The site on ACP phosphodiesterase from Bacteroidota posed a problem of mixed chemistry. Along one helix, acidic side chains lay among histidines and aliphatic residues, while nearby loops added a phenylalanine and more carboxylates. A binder had to cover the nonpolar surface without leaving the polar groups stripped of water and unpaired.

Target sequence: MNYLAHIFLSFGDEKVAIGNVIADFVKGKKLNNYETDIRKGILIHREIDSFTDQHSLVRQGKRRLSAYRHYSGVIMDMYYDHLLAKNWSKYSDEPLQEFTSRYYRLFSDHRELIPDKANYLLYHMSRGDWLYNYQFEEGLHAALSGMAKRTPYESGMEHAITELKRDMDVLEEEFAVFFDEIIHHIHIFTAQLEAE

Starting nanobody (VHH): QVQLVESGGGLVQAGGSLRLSCVVSGSVFRIYSMGWYRQAPGKQRELVAAIDSGDRTYYVDSVKGRFTISKDNAKKTVYLQMNSLKPEDTADYFCNLRSQDPENPKVWGQGTQVTVSS

The predicted pose of the binder on its target:
Amino acid sequence: MNYLAHIFLSFGDEKVAIGNVIADFVKGKKLNNYETDIRKGILIHREIDSFTDQHSLVRQGKRRLSAYRHYSGVIMDMYYDHLLAKNWSKYSDEPLQEFTSRYYRLFSDHRELIPDKANYLLYHMSRGDWLYNYQFEEGLHAALSGMAKRTPYESGMEHAITELKRDMDVLEEEFAVFFDEIIHHIHIFTAQLEAE
Amino acid sequence: QVQLVESGGGLVQAGGSLRLSCVVSGSVFRIYSMGWYRQAPGKQRELVAAIDSGDRTYYVDSVKGRFTISKDNAKKTVYLQMNSLKPEDTADYFCNLRSQDPENPKVWGQGTQVTVSS
């Protein structure tokens, strides 16, 4: 799962959403340098990734992408953000445009709490409206192409729209089941963190 | 503006039953989870039971088979039926809700005391 899903699975908690989007820039014990609710967001991010990486439907999707080798995971993460954005009204009564605009503003308003590398990413994400555009194949293609340029090895990720179209029907079915399960799992995980 | 009001606590002998109620006062946009937490003196607060908008439930292992969470959407109320109570269940019980309302993403009640005597 990538940024759109991580923000959604923060369930409206602003500090948790900040922790969720910065987690890739925070290693090991450095999460202890953050206030409690941002730290919870980092922990929730890690739980989302763990649940996703171990899920049988996600593993089936990666096997269909075996030609991409170790990039298959990143491609599946982008497929799932695309499917979330495309099917947004099933999961939220708030229009996707209003949701994404609100979180771009949230991150801009809290840049003092956010690492410099994450601020750079979030600034460009907001100016390019990346999260809103994930609903479109063109937006997904642009995201995959941008990641392919930043990899140290040729990944071929810019071509993964081909497999999206090939596998769309099964991906829609798998995503619907998977996302219902992770929503419940992360609700409970979050509730358990609140007890502490 | 949004408040949670718990009731139904009290003193009960071991093996007895209580039913806790939590009423949502005010308007909150789309509640997606409600839960019961408890805190005994000197201990951390723990999640006891939760129910989501799809009626999916969670229970901590120590209460499985004894406690049941339920809701009444028309009355804006969540219940915790507590059977076969043990002295270890003695605590303050708190209701909590989580919502998509940006002004009320998380709301806590004031708590209701449950005391289980041997």

All structures and binding outcomes here were computed by a model, and none was measured experimentally. A script chose the substitutions, making each step on the best design so far. Numbering is sequential along each chain and follows no antibody scheme.

## Step 1: Gln100

In CDR3, changing glutamine 100 to glutamate altered a residue that only grazed the target's Tyr91, Ser92 and Asp93. Predicted affinity decreased, and glutamine stayed. The variant could not be placed reliably, perhaps because the new charge was repelled by target Asp93.

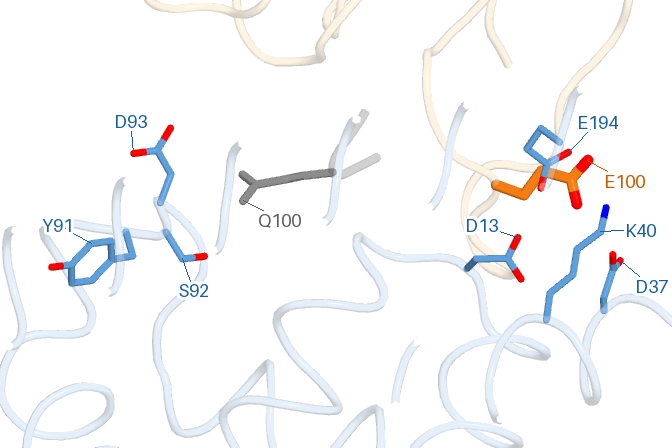
Glutamine 100 to glutamate, overlaid on the earlier pose near target Tyr91, Ser92 and Asp93, with the old side chain gray, the new one orange and target residues blue. The close-ups each come from a single predicted structure, whose polar contacts are dashed; only those that persist from model to model count as bonds in the text.

## Step 2: Tyr32

The substitution of tyrosine 32 to phenylalanine removed the hydroxyl from a CDR1 ring resting against target Phe11 and His187. It was predicted to strengthen binding and was kept. Phe32 retained both contacts and also reached target Phe8, suggesting that this aromatic patch suited a wholly nonpolar ring.

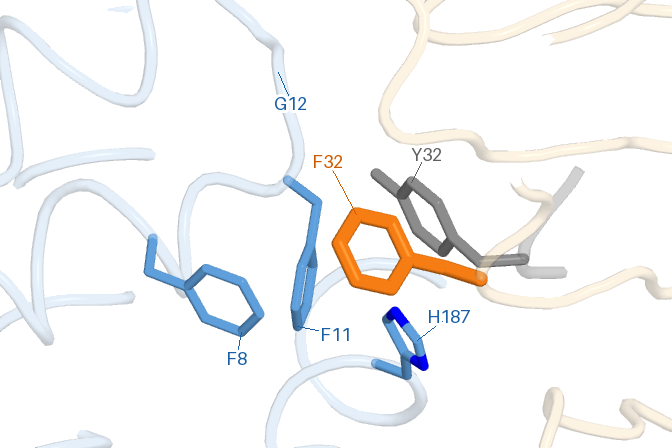
Tyrosine 32 to phenylalanine, with target Phe8, Phe11, Gly12 and His187.

## Step 3: Ser33

Next in CDR1 came serine 33 to glutamate, where the serine lay against target His187. Predicted affinity was lower, so the substitution was dropped. Glu33 hydrogen-bonded to His187, but the pose shifted: binder Arg30 lost its salt bridge to target Asp93, and binder Tyr58 left target Ile188. Accommodating the carboxylate probably cost more than its bond returned.

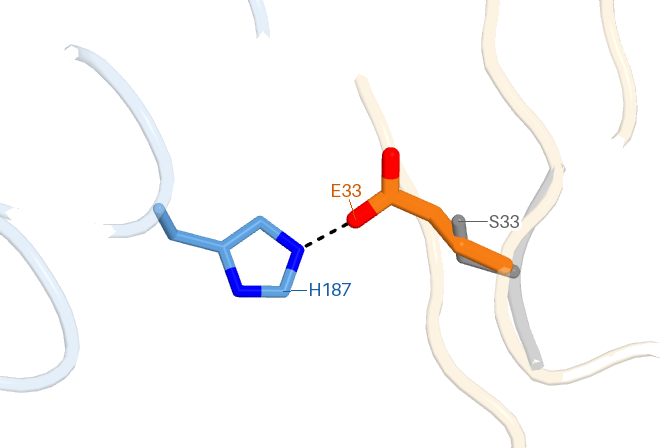
Serine 33 to glutamate beside target His187, with the old binder overlaid on the new pose.

## Step 4: Arg30

Arg30 in CDR1 formed a salt bridge with target Asp93, bonded to the backbone of Lys90 and lay along Tyr91 and Ser92. Changing arginine 30 to tyrosine was predicted to impair binding, and arginine remained. No dependable pose emerged; a rigid, bulky ring may have fitted poorly against this loop.

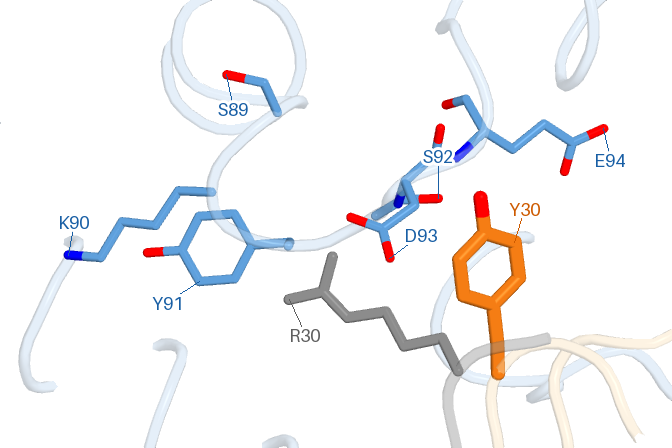
Arginine 30 to tyrosine, with target Lys90, Tyr91, Ser92 and Asp93.

## Step 5: Lys106

The substitution of lysine 106 to phenylalanine replaced a CDR3 residue that leaned on target Glu194 and paired with its charge. Predicted affinity decreased sharply, and the variant was discarded. Its placement was uncertain, but a ring with no polar group would plausibly have left that carboxylate poorly solvated.

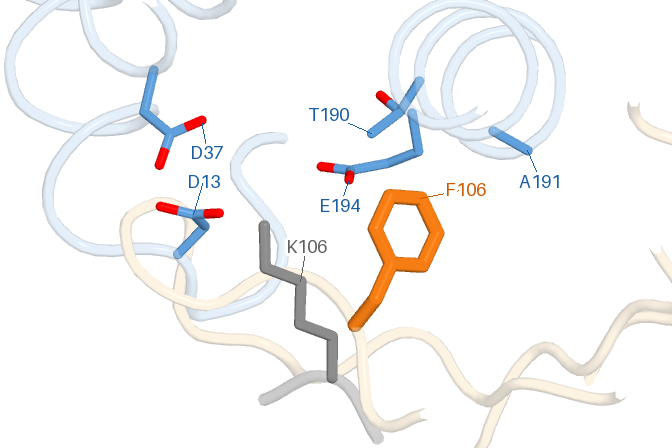
Lysine 106 to phenylalanine, overlaid on the earlier pose near target Asp13 and Glu194.

## Step 6: Asp52

In CDR2, Asp52 made a hydrogen bond to target His184. Changing aspartate 52 to tyrosine was predicted to weaken binding greatly, so aspartate stayed. The model settled on no trustworthy pose, and either the missing carboxylate or the added bulk could have been responsible.

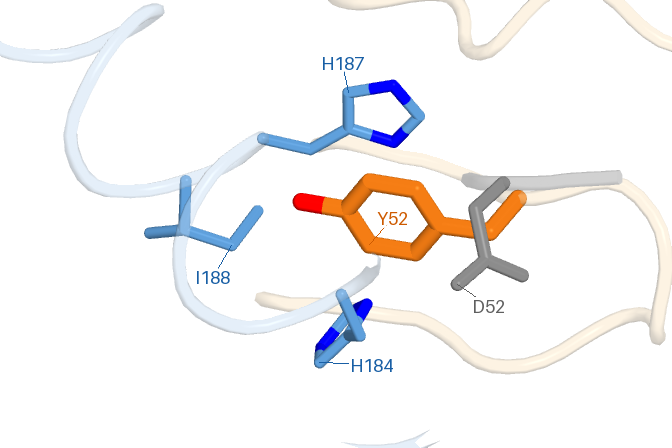
Aspartate 52 to tyrosine, overlaid on the earlier pose near target His184, His187 and Ile188.

## Step 7: Gln100

In the best design so far, Gln100 of CDR3 bonded to the backbone of target Tyr91 and touched Ser92. After the substitution of glutamine 100 to phenylalanine, predicted affinity was far lower, and glutamine was retained. The complex could not be modelled with confidence. Neither phenylalanine nor glutamate can donate a hydrogen bond as the amide does, which may explain both results.

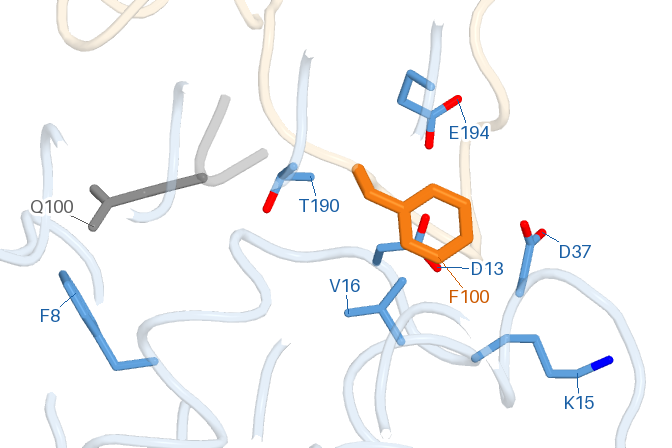
Glutamine 100 to phenylalanine, overlaid on the earlier pose with target Phe8, Asp13, Lys15 and Val16.

## Step 8: Asp52

Changing aspartate 52 to asparagine kept the shape of the CDR2 residue bonded to target His184 while removing its charge. This was predicted to impair binding severely and was not kept. No reliable pose was found. Since asparagine fared badly too, bulk alone seemed an unlikely explanation for tyrosine, and the position probably needed the carboxylate itself.

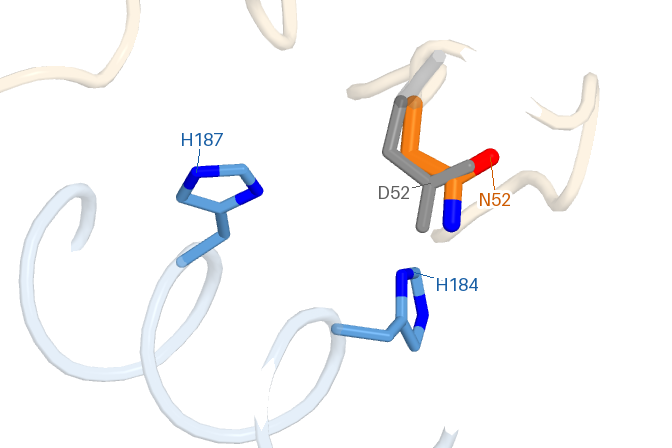
Aspartate 52 to asparagine, overlaid on the earlier pose near target His184 and His187.

## Step 9: Pro105

Pro105 in CDR3 sat against target Gly12. With proline 105 changed to leucine, predicted affinity decreased steeply, and proline stayed. The variant's position was unresolved. Proline restricts the backbone, so it may have held the loop in shape while fitting a space too tight for leucine.

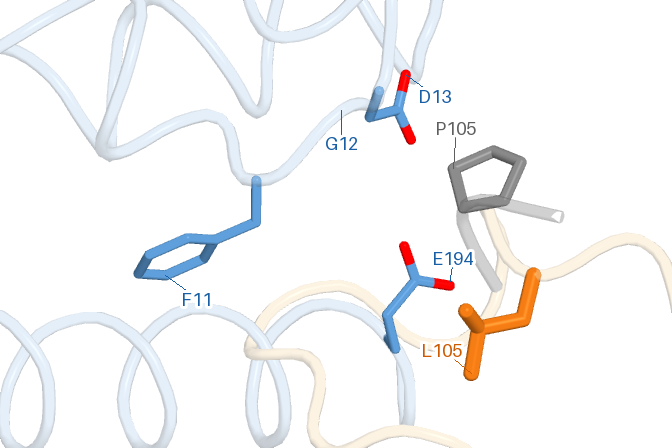
Proline 105 to leucine, overlaid on the earlier pose near target Phe11, Gly12 and Asp13.

## Step 10: Ser33

The substitution of serine 33 to leucine enlarged the CDR1 residue touching target His187. Predicted affinity increased, making this the best design so far. Leu33 contacted both His187 and Ile188 on the target, although binder Arg30 lost its packing against target Asp93. Taken with the glutamate result, this suggested room for a larger side chain, provided it was nonpolar.

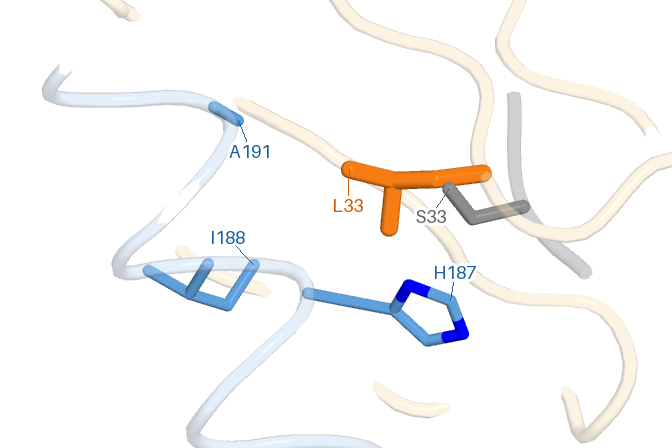
Serine 33 to leucine, with target His187, Ile188 and Ala191.

## Step 11: Tyr58

Tyr58 in CDR2 covered target Ile188 and hydrogen-bonded to Gln192. Changing tyrosine 58 to methionine was predicted to weaken binding greatly, and tyrosine was retained. Met58 still touched Ile188 but lost the bond, and new contacts from binder Arg30 and Gln100 to target Tyr91 and Ser92 did not compensate. The site apparently favored a rigid ring with a polar tip.

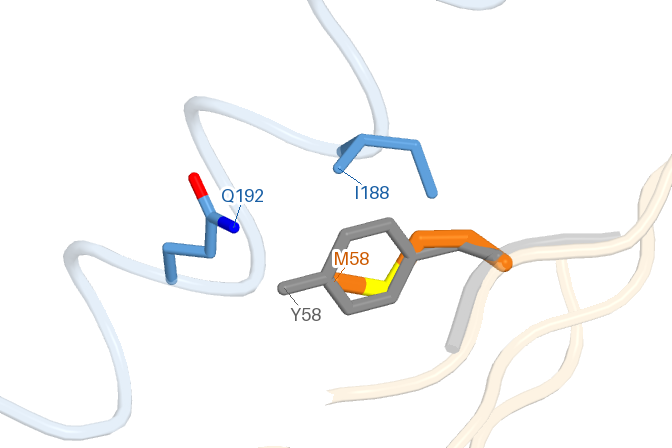
Tyrosine 58 to methionine, with target Ile188 and Gln192.

## Step 12: Arg56 and Lys106

Two substitutions came together: arginine 56 to lysine in CDR2 and lysine 106 to tyrosine in CDR3. Arg56 had formed a salt bridge with target Asp180 and rested on His184, while Lys106 had paired with target Asp13 and Glu194. The combination was predicted to improve binding, and both were carried forward.

Lys56 bonded to the backbone of Asp180 and stayed against His184. Tyr106 lay on Glu194, without the former salt bridges. Hydrogen bonds also appeared between the backbone of binder Thr57 and target His184, and between binder Arg98 and the backbone of target Ser10. Tyrosine's hydroxyl may have made a ring tolerable where phenylalanine was not, but neither substitution could be credited separately.

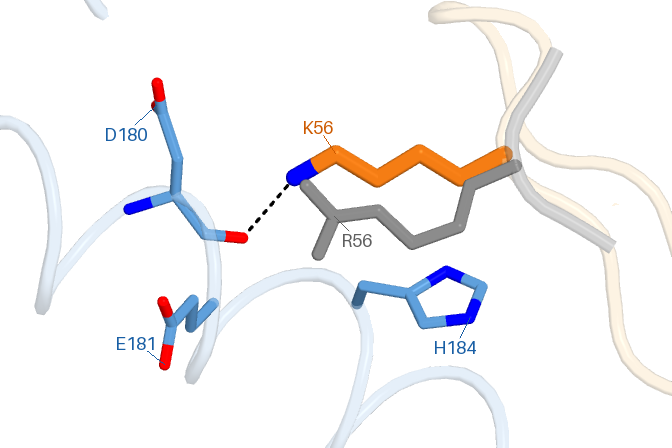
Arginine 56 to lysine, with target Asp180, Glu181 and His184.

## Step 13: Lys56

Changing lysine 56 to methionine removed the amine from the CDR2 side chain that reached the backbone of target Asp180 and lay across His184. Predicted affinity was lower, so lysine stayed. Met56 touched both residues without the hydrogen bond, and binder Tyr37 lost contact with target Ala191. Packing alone seemed insufficient at this acidic end of the site.

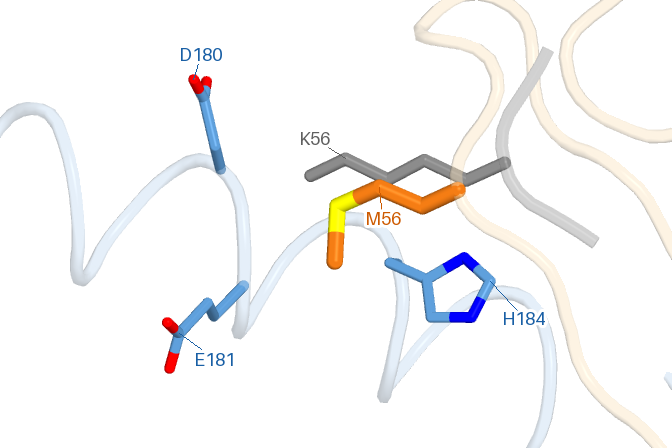
Lysine 56 to methionine, with target Asp180, Glu181 and His184.

## Step 14: Glu103

The substitution of glutamate 103 to lysine reversed a CDR3 charge that had no lasting contact with the target. Predicted affinity was essentially unchanged, and glutamate was kept. Lys103 found no steady partner either, and probably faced solvent. The backbone bond from binder Thr57 to target His184 disappeared without evident cost.

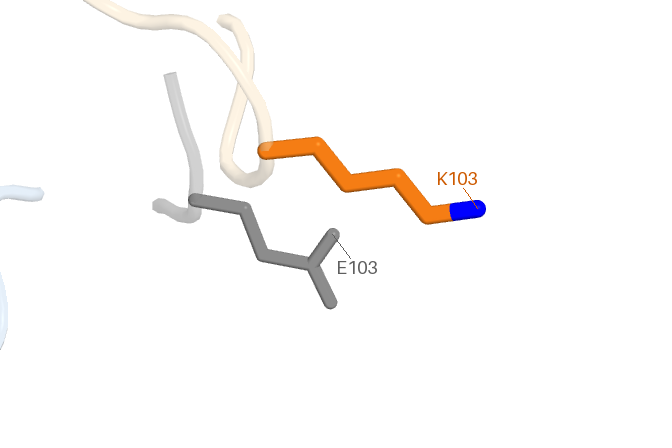
Glutamate 103 to lysine, with no target residue near enough to show.

## Step 15: Arg30

By now, Arg30 in CDR1 only brushed target Tyr91, Ser92 and Asp93. Changing arginine 30 to threonine left predicted affinity about the same and was not adopted. Thr30 made no persistent contact. Arginine therefore seemed dispensable in this design, and the earlier tyrosine result may have reflected the ring more than the lost charge.

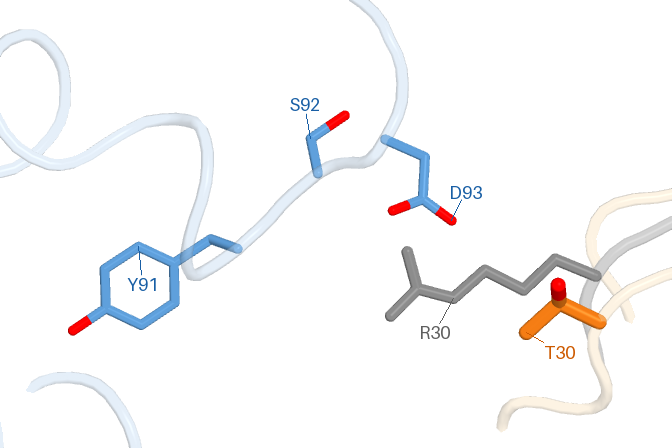
Arginine 30 to threonine, with target Tyr91, Ser92 and Asp93.

## Step 16: Lys56

The substitution of lysine 56 to glutamine put a neutral amide where CDR2 bonded to the backbone of target Asp180 and touched His184. It was predicted to weaken binding and was set aside. Gln56 kept only the His184 contact. With methionine also falling short, positive charge looked like the useful property.

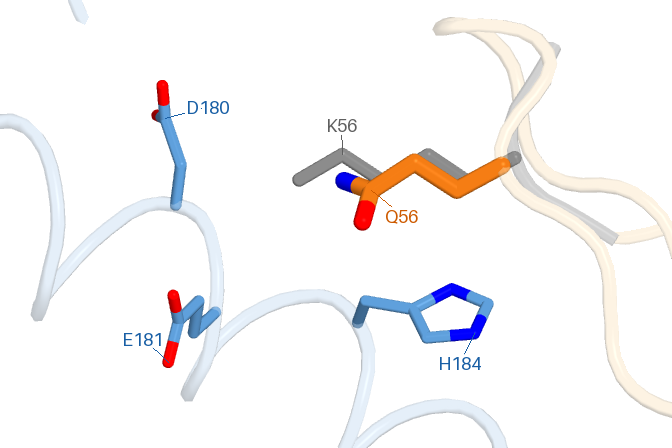
Lysine 56 to glutamine, with target Asp180, Glu181 and His184.

## Step 17: Arg98

Arg98 in CDR3 hydrogen-bonded to the backbone of target Ser10. On changing arginine 98 to glutamate, predicted affinity decreased drastically, and arginine stayed. There was no credible pose to inspect, but glutamate would have removed a donor and probably brought negative charge close to target Asp13 and Glu194.

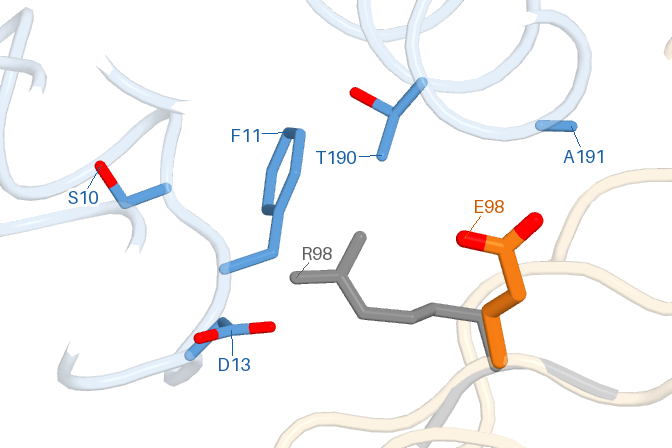
Arginine 98 to glutamate, overlaid on the earlier pose near target Ser10, Phe11 and Asp13.

## Step 18: Phe29

Changing phenylalanine 29 to serine shrank a CDR1 residue that made no steady contact with the target. Predicted affinity was higher, and the substitution was kept. Ser29 made no regular contact either, and binder Arg98 lost its bond to target Ser10. The contacts did not explain the gain.

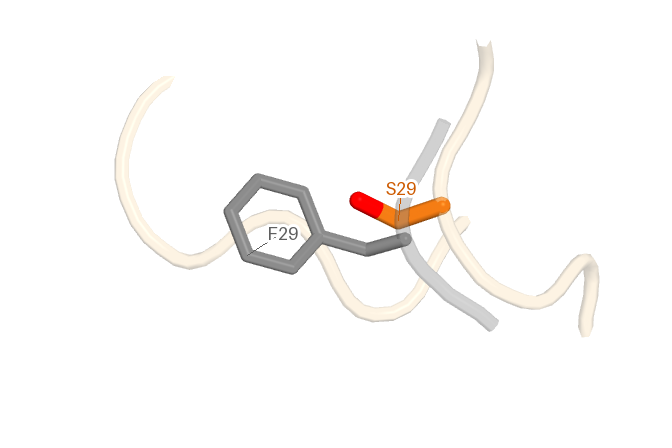
Phenylalanine 29 to serine, with no target residue near enough to show.

## The resulting design

The best design overall combined phenylalanine 29 to serine, tyrosine 32 to phenylalanine, serine 33 to leucine, arginine 56 to lysine and lysine 106 to tyrosine. Its predicted affinity was far higher than that of the starting nanobody, and its interface was modelled with confidence.

Final sequence: QVQLVESGGGLVQAGGSLRLSCVVSGSVSRIFLMGWYRQAPGKQRELVAAIDSGDKTYYVDSVKGRFTISKDNAKKTVYLQMNSLKPEDTADYFCNLRSQDPENPYVWGQGTQVTVSS

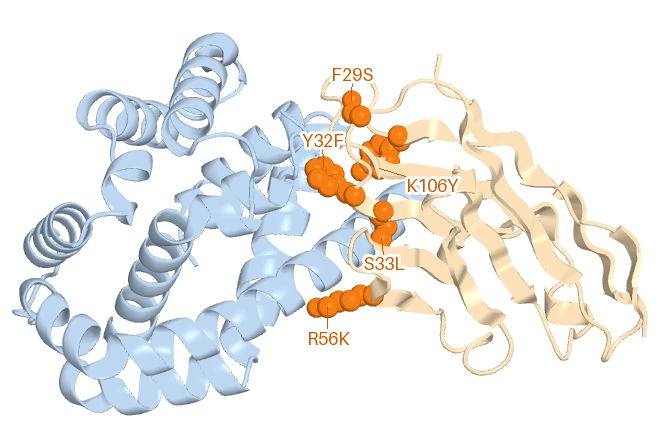
The final complex, with the target pale blue, the binder pale orange and side chains that differ from the start as orange spheres.

## What the predictions favored

The predictions favored nonpolar side chains in CDR1, with Phe32 against target Phe11 and His187, and Leu33 against target His187 and Ile188. In CDR2 they favored specific polar partners: a carboxylate at position 52 for target His184, a positive side chain at 56 near target Asp180, and tyrosine at 58 spanning target Ile188 and Gln192.

In CDR3, the preferred residues were Arg98, finally bonded to the backbone of target Phe11, along with Gln100 and Pro105, although those two lacked steady contacts in the final model. Position 106, facing target Glu194, accepted lysine or, alongside Lys56, tyrosine. Framework residues Tyr37, Arg45 and Leu47 covered target Ala191, Gln192 and Ala195 but were never varied.

The substitutions to avoid, by these predictions, were glutamate at binder positions 33, 98 or 100, neutral residues at 52 or 56, methionine at 58, leucine at 105, tyrosine at 30, and phenylalanine at 100 or 106.